What a HicB-Like Antitoxin Asks of a Nanobody

The patch of target covered by this nanobody is built from a helix and a nearby strand. The helix carries a row of glutamates with a few greasy side chains among them. The strand offers backbone groups that can hydrogen-bond with another chain, and aspartates sit in the loops around it. The target is a HicB-like antitoxin domain from bacteria, a relative of proteins that neutralize a partner toxin. All structures and outcomes here are computed estimates, and only experiments could confirm any effect on binding.

Target sequence: MSYQINIVIEEDNDGFYAYCPQLEGCQSQGDSLEEAKQNINEAVELYIETLSEEEKQSLLQKKVTSAAARK

Starting nanobody: QVQLQESGGGLVQAGGSLRLSCAASGRTFSLYSMGWFRQAPGKEREFVTAISATGRYTNYADSVKGRFTISRDNAKNTAYLQMNSLKPEDTAVYYCAGALFAYGKRRSLYDYWGQGTQVTVSS

Here is the predicted structure of the unmutated complex.
């Protein structure tokens, strides 16, 4: 069973920072978009492997939605 | 949580080699990426090398590529830094660092740090 895990990648002057909002503390960095994506994928795999079946089911029920704040 | 202790530092002549060890105690070493950073007097702590939790990925600062090799033995809860062809500019305190569910070169990814071991390379 595959899980849909969302990643967020932020670019700044120091490179690319990746994190997973569904997995607390799961983060990585790279000097390119592709490197950051590769690095976050290993972190996600390890995180998922530590979860119980109940915790994995909880992940399947969560949805991540982005929205812009307005003033 | 993990507690880290470096060993293997010392004085060595230029062109020589040293092997640093980073022994981990505490929980689940295999979930941590391990990094080596170094700090010379008056300079900021800089990235040297890192190895992902599974050992699948490694990264090296340009200044050490081809001379340094990072490895890990998850059964022994230990990471290693083999330093060959040492130069005087490699002189620094070397720190082992750990990052839970994280991997990269950025210092801020690493929440767990050893106390450091001095490496001095004489010409």
């Amino acid at each position: 069973m595959s899980y849909q895990i969302n990643i967020v990648i932020e670019e700044d002057n120091d490179g690319f920072y990746a994190y997973c909002p569904q997995l607390e503390g799961c983060q990585s960095q790279g000097d390119s978009l592709e490197e950051a994506k590769q690095n976050i994928n290993e972190a996600v795999e390890l995180y998922i492997e530590t979860l119980s079946e109940e915790e994995k089911q909880s992940l399947l029920q969560k949805k991540v939605t982005s929205a812009a704040a307005r003033k | 949580q993990v507690q880290l202790q470096e060993s293997g530092g010392g004085l060595v002549q230029a062109g020589g080699s040293l092997r640093l060890s980073c022994a981990a105690s505490g929980r689940t070493f295999s979930l941590y990426s391990m990094g080596w950073f170094r700090q010379a007097p008056g300079k900021e702590r800089e990235f040297v090398t890192a190895i992902s939790a599974t050992g699948r990925y490694t990264n090296y600062a340009d200044s050490v590529k081809g001379r340094f090799t990072i490895s890990r033995d998850n059964a022994k809860n230990t990471a290693y830094l083999q330093m060959n062809s040492l130069k005087p500019e490699d002189t620094a305190v070397y720190y082992c660092a750990g990052a839970l569910f994280a991997y990269g070169k950025r210092r801020s990814l690493y929440d767990y740090w050893g106390q450091g071991t001095q490496v001095t390379v004489s010409s």

Numbering runs sequentially along each chain, not by an antibody scheme. In the starting model, the nanobody's CDR3 lies along the target strand: the backbones of Phe101 and Tyr103 hydrogen-bond with the strand, and the Phe101 ring rests on Leu46, Tyr47 and Thr50 of the helix. CDR2 faces the same helix around Glu42. Each step below changes the working design, and its mutations are kept only if the result ranks better.

What happens when CDR2 gains a positive charge? The first step combines Thr54Arg with Ser30Asn in CDR1. Thr54 hydrogen-bonds to target Glu42 and rests on Glu42 and Leu46, while Ser30 has no steady contact.

Prediction: the pair is favored by the calculation, and both mutations enter the working design. Arg54 keeps the backbone hydrogen bond to Glu42 and adds salt bridges to Glu45 and Glu49; Asn30 only grazes Leu46. Opposite charges probably help here, though this step alone cannot divide the credit.

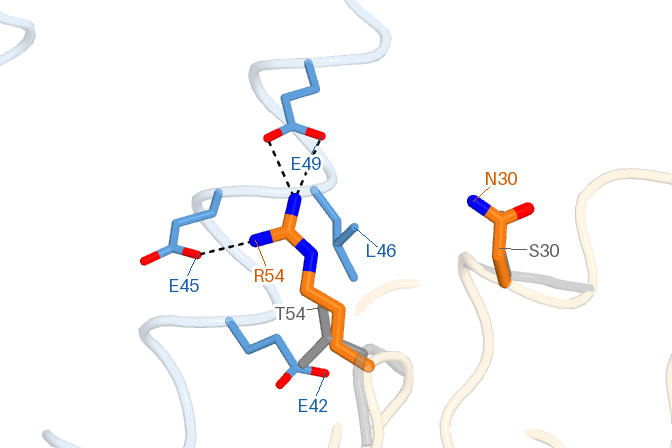
Close-up of Thr54Arg and Ser30Asn, old side chains gray and new ones orange, with target residues Glu42, Glu45, Leu46 and Glu49 in blue. These views use one predicted model apiece and draw its polar contacts as dashes; some don't hold up in repeat predictions, and the text doesn't count them.

Does the lysine in CDR3 need its charge? Lys105 forms a salt bridge with target Asp31, and its backbone hydrogen-bonds to Gln29. The mutation is Lys105Ser.

Prediction: Lys105Ser is expected to reduce affinity, so Lys105 stays. The backbone hydrogen bond survives, but the salt bridge is gone, which likely accounts for the loss.

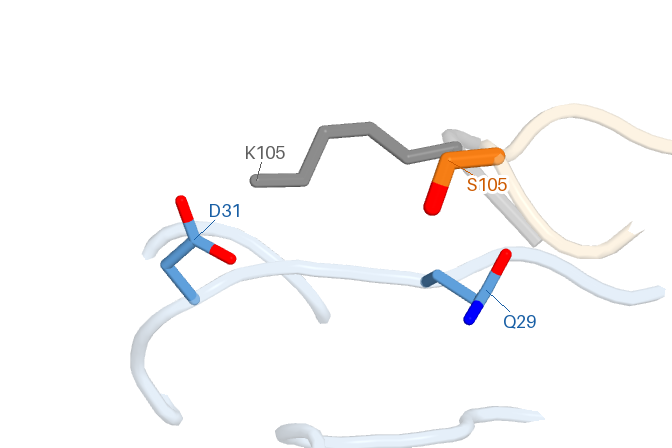
Close-up of Lys105Ser with target residues Gln29 and Asp31.

Is there room for larger side chains at two alanines? Ala53Lys and Ala102Phe are made together. Ala53 contributes a backbone hydrogen bond to Glu42, and Ala102 rests on Gln27 of the strand.

Prediction: this is strongly disfavored by the calculation, and both alanines are retained. The model no longer settles on a reliable placement, so there are no new contacts to read. Added bulk in a close-fitting spot is a plausible cause, but the two mutations cannot be separated.

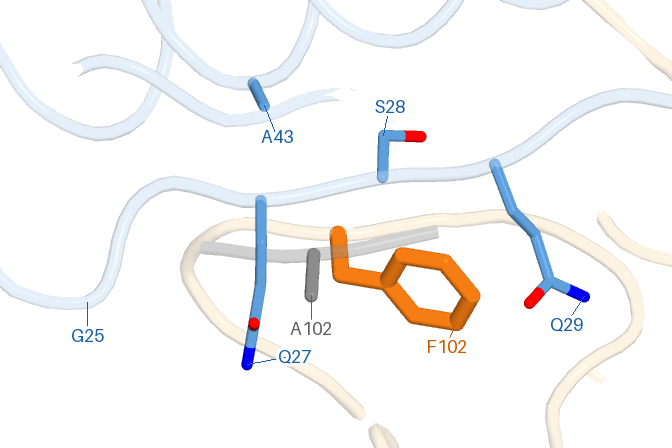
Close-up of Ala102Phe with target residues Gly25, Gln27, Ser28, Gln29 and Ala43.

Can lysine stand in for arginine? Arg56Lys and Arg106Lys arrive together. Arg56 forms salt bridges with Glu42 and Glu45, while Arg106 forms one with Asp12 and rests on Gln29.

Prediction: the double mutant is expected to be a weaker binder and is set aside. Lys106 does well on paper, bridging both Asp12 and Asp14, but Lys56 makes only slight contact with Glu42, and Asn59 loses its hydrogen bond to Glu35. The lost CDR2 contacts may outweigh the gains in CDR3.

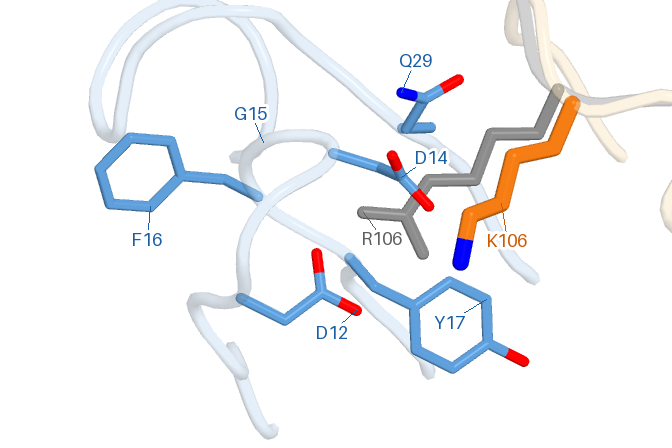
Close-up of Arg106Lys with target residues Asp12, Asp14, Gly15, Phe16, Tyr17 and Gln29.

How much does Arg54 matter by itself? Arg54Thr restores the original residue while leaving Asn30 in place. Arg54 currently bridges Glu45 and Glu49 and rests on Glu42 and Leu46.

Prediction: the change is predicted to be harmful, so Arg54 remains. Thr54 regains its hydrogen bond to Glu42 but reaches neither of the other glutamates, and Arg56 loses its salt bridge with Glu42. This isolates position 54 and supports the idea that a positive charge suits the acidic helix.

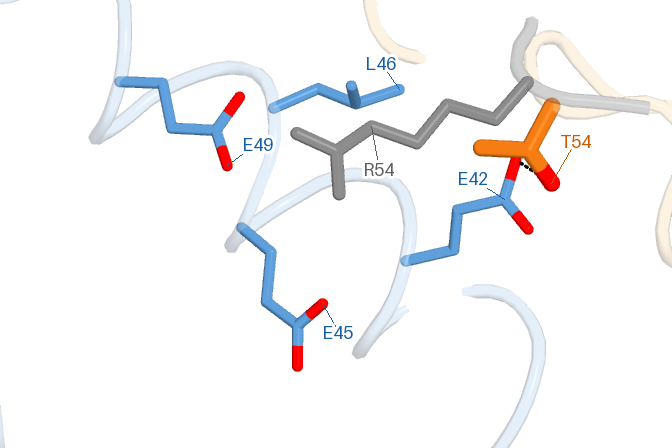
Close-up of Arg54Thr with target residues Glu42, Glu45, Leu46 and Glu49.

Will CDR3 tolerate more polarity? Phe101Asn replaces the ring resting on Leu46, Tyr47 and Thr50, and Gly104Asp changes a glycine that lightly touches Gln29.

Prediction: the combination is expected to be a far weaker binder, and neither mutation is kept. No dependable pose emerges. Losing a large greasy side chain from a partly greasy patch is a likely contributor, though Gly104Asp may share the blame.

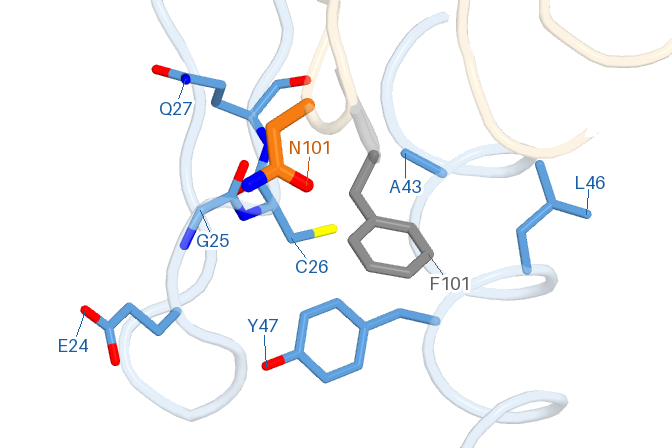
Close-up of Phe101Asn, laid onto the earlier design's pose, with target residues Glu24, Gly25, Cys26, Gln27, Ala43, Leu46 and Tyr47.

What if CDR3 swaps one basic residue for another and gains a ring? Lys105Arg changes the partner of Asp31, and Leu109Phe enlarges a side chain that rests on Gln27.

Prediction: the pair is predicted to be harmless, with no real change in rank, so the working design stands. Arg105 keeps only the backbone hydrogen bond to Gln29, without the salt bridge. Phe109 spreads over Tyr17, Gln27, Ser28 and Gln29, and its larger surface may offset that loss.

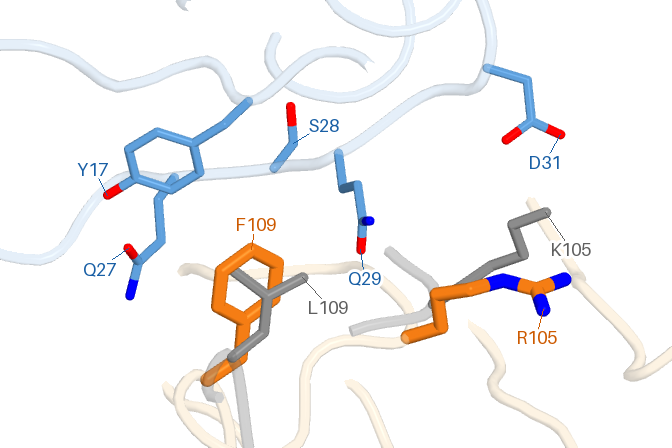
Close-up of Leu109Phe and Lys105Arg with target residues Tyr17, Gln27, Ser28, Gln29 and Asp31.

Does Tyr103 need its hydroxyl? Tyr103Phe comes with Arg106Lys and Asn30Ser. Tyr103 pairs through its backbone with Gln27 and Gln29 and rests on Asn39; Arg106 bridges Asp12; Asn30 barely meets Leu46.

Prediction: the trio is expected to enhance affinity, and all three mutations join the working design. Phe103 still rests on Asn39 and holds Gln29 through its backbone, which now also bonds to Ser28 instead of Gln27. Lys106 moves its salt bridge to Asp14. The tyrosine hydroxyl had no listed contact, so its removal may cost little, but the source of the gain is not isolated.

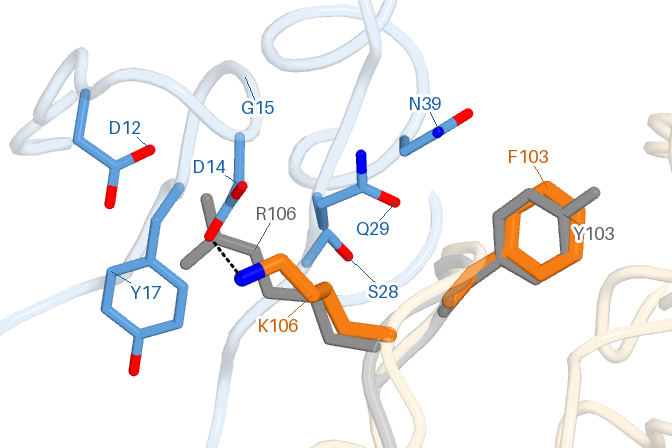
Close-up of Tyr103Phe and Arg106Lys with target residues Asp12, Asp14, Gly15, Tyr17, Ser28, Gln29 and Asn39.

Could the ring at position 101 carry a hydroxyl? Phe101Tyr is paired with Leu100Phe. Phe101 rests on Leu46, Tyr47 and Thr50, while Leu100 merely brushes Gly25.

Prediction: the two together are predicted to be very harmful, and the earlier residues remain. The modelled placement becomes unreliable. An extra polar group at 101 or extra bulk at 100 could be responsible; the step does not say which.

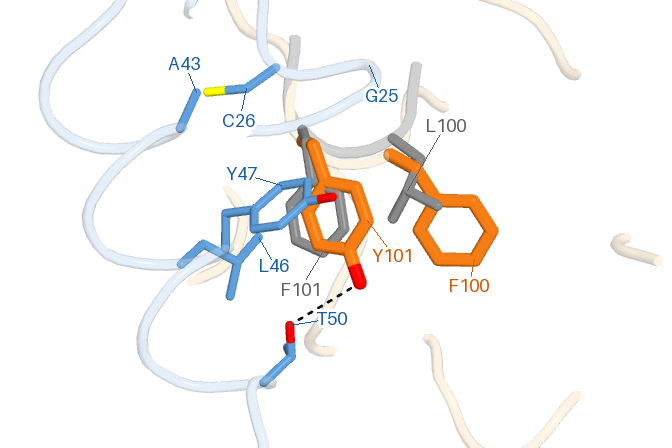
Close-up of Phe101Tyr and Leu100Phe with target residues Gly25, Cys26, Ala43, Leu46, Tyr47 and Thr50.

Would a bigger aromatic cover more of the helix? Phe101Trp is tested alone, against a phenylalanine touching Leu46, Tyr47 and Thr50.

Prediction: Phe101Trp is heavily disfavored by the calculation, and Phe101 is kept. Surprisingly, Trp101 preserves the same direct contacts, including the backbone pairing with Gln27. Small shifts appear elsewhere, such as Tyr57 leaving Glu42, but the contacts do not explain so large a drop.

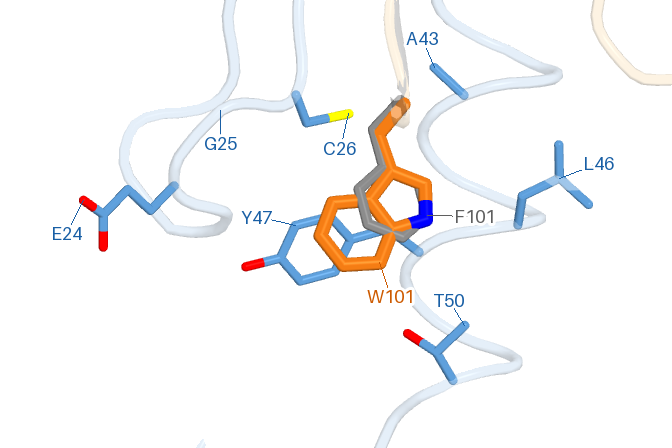
Close-up of Phe101Trp with target residues Glu24, Gly25, Cys26, Ala43, Leu46, Tyr47 and Thr50.

Can an acidic residue replace Lys105? Lys105Asp is joined by Ser52Thr and Leu109Phe. Lys105 bridges Asp31, Ser52 hydrogen-bonds to Glu42, and Leu109 rests on Gln27 and Ser28.

Prediction: the three-way change makes essentially no difference, and it is not adopted. Asp105 gives up the salt bridge but hydrogen-bonds to Gln29, Thr52 scarcely meets the helix, and Phe109 reaches Tyr17, Gln27 and Gln29. The larger ring may again make up for lost polar contacts.

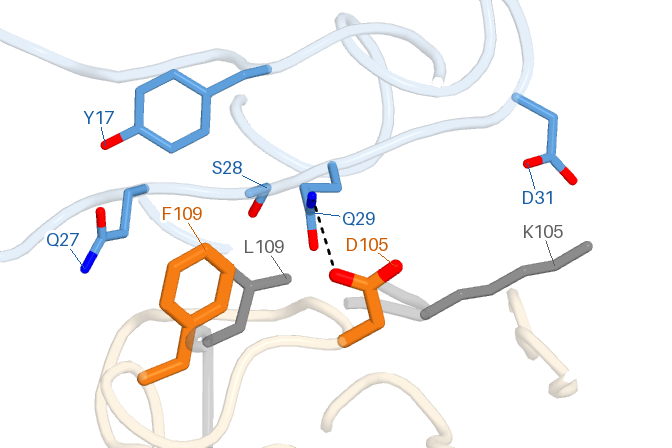
Close-up of Leu109Phe and Lys105Asp with target residues Tyr17, Gln27, Ser28, Gln29 and Asp31.

Can a branched greasy residue replace an aromatic one? Tyr57Ile, Phe101Ile and Leu109Phe are combined. Tyr57 rests on Gln38 and Glu42, Phe101 on Leu46, Tyr47 and Thr50, and Leu109 on Gln27 and Ser28.

Prediction: a much weaker binder is expected, and none of the three is carried forward. The calculation finds no trustworthy arrangement. Replacing two aromatic rings with smaller side chains is a reasonable suspect, without showing which loss matters more.

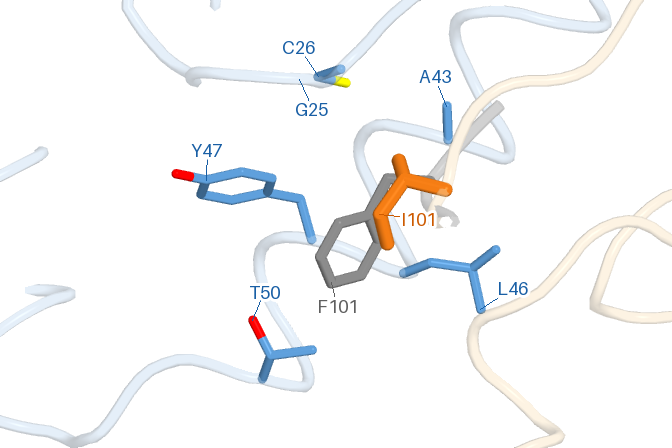
Close-up of Phe101Ile with target residues Gly25, Cys26, Ala43, Leu46, Tyr47 and Thr50.

Does a larger side chain help at the edge of CDR2? Asn59Tyr is made alone; Asn59 has only a faint contact with Glu35.

Prediction: Asn59Tyr is expected to be a stronger binder, and Tyr59 becomes part of the working design. It hydrogen-bonds to Glu35 and Asn39 and also rests on Glu35. A tyrosine offers both surface and a polar group, which probably suits this polar stretch of helix.

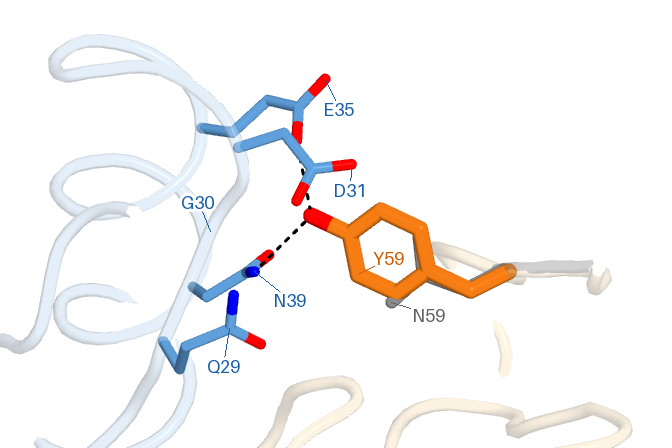
Close-up of Asn59Tyr with target residues Gln29, Gly30, Asp31, Glu35 and Asn39.

Can several contacts be trimmed at once? Tyr57Asn, Ala102Gly and Leu109Val shrink side chains resting on Gln38, on Gln27, and on Gln27 and Ser28, respectively.

Prediction: the trio is expected to reduce affinity sharply, and the working design is unchanged. Asn57 hydrogen-bonds to Gln38, but Gly102 and Val109 touch the target only lightly, and the salt bridges from Arg56 to Glu45 and Lys106 to Asp14 disappear. Lost contact surface is a likely factor, shared among the three in unknown proportion.

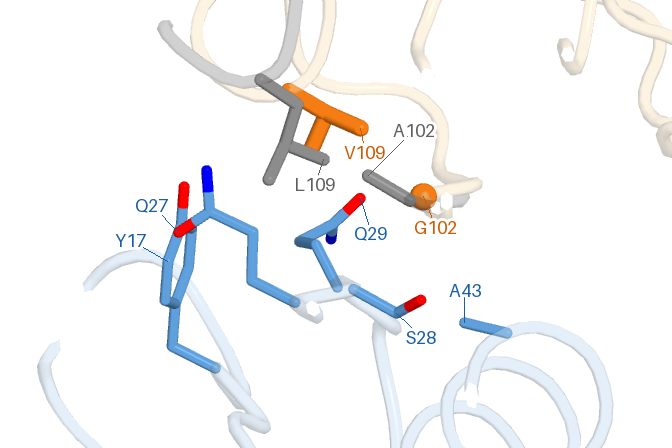
Close-up of Leu109Val and Ala102Gly with target residues Tyr17, Gln27, Ser28, Gln29 and Ala43.

Can CDR2 manage with two smaller polar residues? Arg54Ser removes the partner of Glu45 and Glu49, and Tyr59Asn removes the side chain bound to Glu35 and Asn39.

Prediction: the double change is predicted to be severely harmful, so Arg54 and Tyr59 both stay. Ser54 still hydrogen-bonds to Glu42 but loses both salt bridges and Leu46; Asn59 only skims Glu35. The loss of charge and surface fits the result, though the shares are unknown.

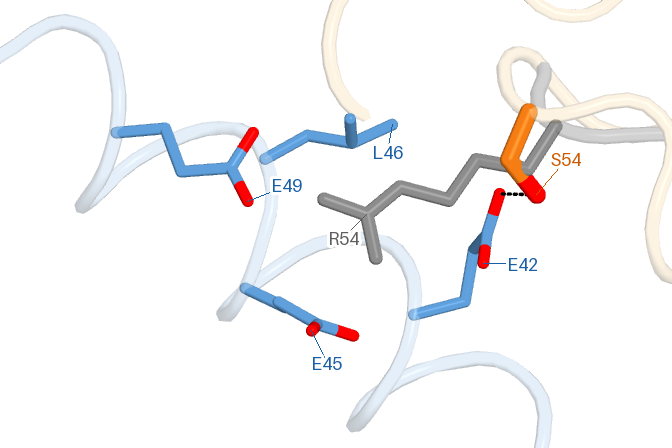
Close-up of Arg54Ser with target residues Glu42, Glu45, Leu46 and Glu49.

Will histidine do the work of Lys106? Lys106His is tried with Tyr59Asn. Lys106 bridges Asp14 and rests on Gln29; Tyr59 holds Glu35 and Asn39.

Prediction: the calculation strongly disfavors this pair, and it is dropped. His106 stays close to Asp14 and Gln29, with a hydrogen bond replacing the salt bridge. Asn59 bonds to Glu35 but loses Asn39 and the packing surface. The smaller residue at 59 probably contributes, while the effect of histidine remains unclear.

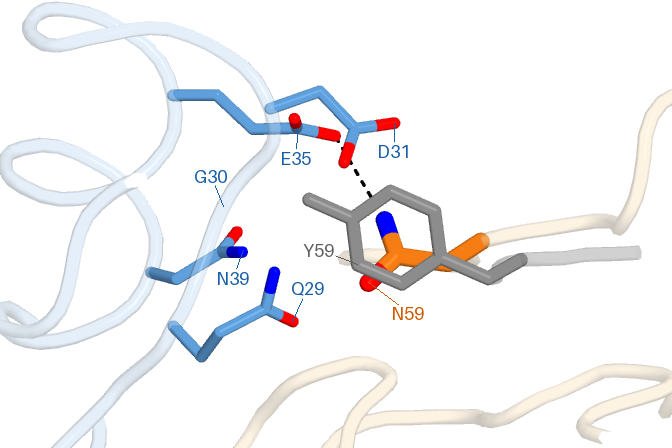
Close-up of Tyr59Asn with target residues Gln29, Gly30, Asp31, Glu35 and Asn39.

Is leucine greasy enough at position 101? Phe101Leu is coupled with Ser52Tyr. Phe101 covers Leu46, Tyr47 and Thr50, and Ser52 hydrogen-bonds to Glu42.

Prediction: the combination is expected to be a far weaker binder, and both original residues are retained. It yields no consistent pose. The lost ring at 101 or the added bulk at 52 could be to blame.

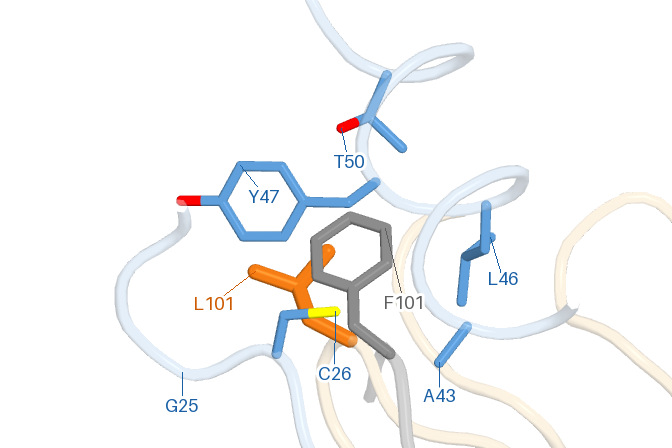
Close-up of Phe101Leu with target residues Gly25, Cys26, Ala43, Leu46, Tyr47 and Thr50.

Could a neutral amide replace Arg54? Arg54Asn joins Gly104Gln. Arg54 bridges Glu45 and Glu49, whereas Gly104 just touches Gln29.

Prediction: the pair is predicted to be very harmful, and neither mutation is accepted. The binding pose is no longer well defined. Asparagine cannot supply arginine's positive charge, a likely part of the problem, but the larger residue at 104 may matter too.

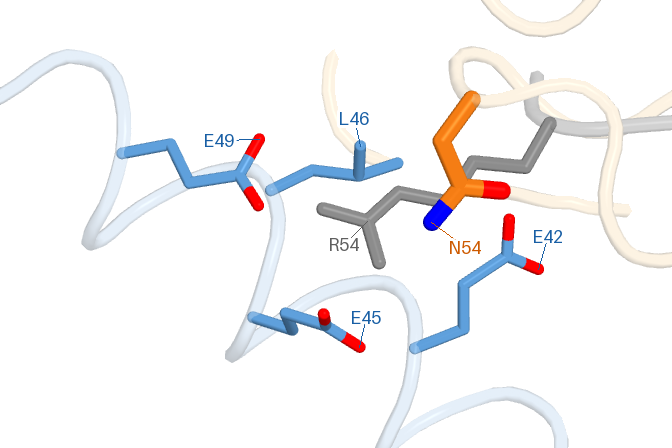
Close-up of Arg54Asn with target residues Glu42, Glu45, Leu46 and Glu49.

The best design overall is therefore the one reached with Asn59Tyr. It differs from the start by Thr54Arg, Asn59Tyr, Tyr103Phe and Arg106Lys, with position 30 back to serine. It is predicted to be a far stronger binder than the starting nanobody, with a confidently modelled interface.

Final nanobody: QVQLQESGGGLVQAGGSLRLSCAASGRTFSLYSMGWFRQAPGKEREFVTAISARGRYTYYADSVKGRFTISRDNAKNTAYLQMNSLKPEDTAVYYCAGALFAFGKKRSLYDYWGQGTQVTVSS

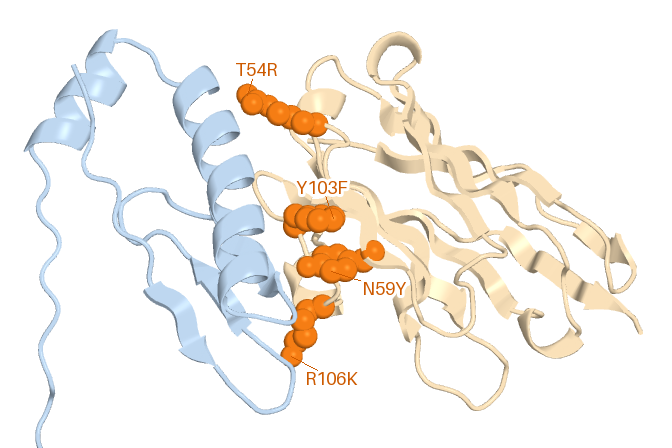
The whole final complex, target pale blue and nanobody pale orange, with the side chains that differ from the start shown as orange spheres.

What does this target want from a binder? The predictions favor a positive charge facing the helix glutamates: arginine at 54 beats threonine in a direct comparison, and serine and asparagine fare badly in combinations. At 59 they favor tyrosine, which can bond to Glu35 and Asn39 while covering surface; asparagine is worse there.

Position 101 calls for phenylalanine over Leu46, Tyr47 and Thr50. Tryptophan alone does much worse, and every combination replacing this phenylalanine also falls far. Along the strand, backbone hydrogen bonds from CDR3 to Gln27, Ser28 and Gln29 recur in the modelled interfaces and seem worth preserving.

Other lessons are softer. Lysine at 105 beats serine, yet arginine and aspartate come out even when Leu109Phe accompanies them. Lysine at 106 and phenylalanine at 103 belong to the best design, but neither was tested alone. Arginine at 56 and alanine at 102 also look worth keeping, on evidence from combinations only. The main things to avoid are giving up positive charge opposite the glutamates, altering the ring at 101, and shrinking several contact residues at once.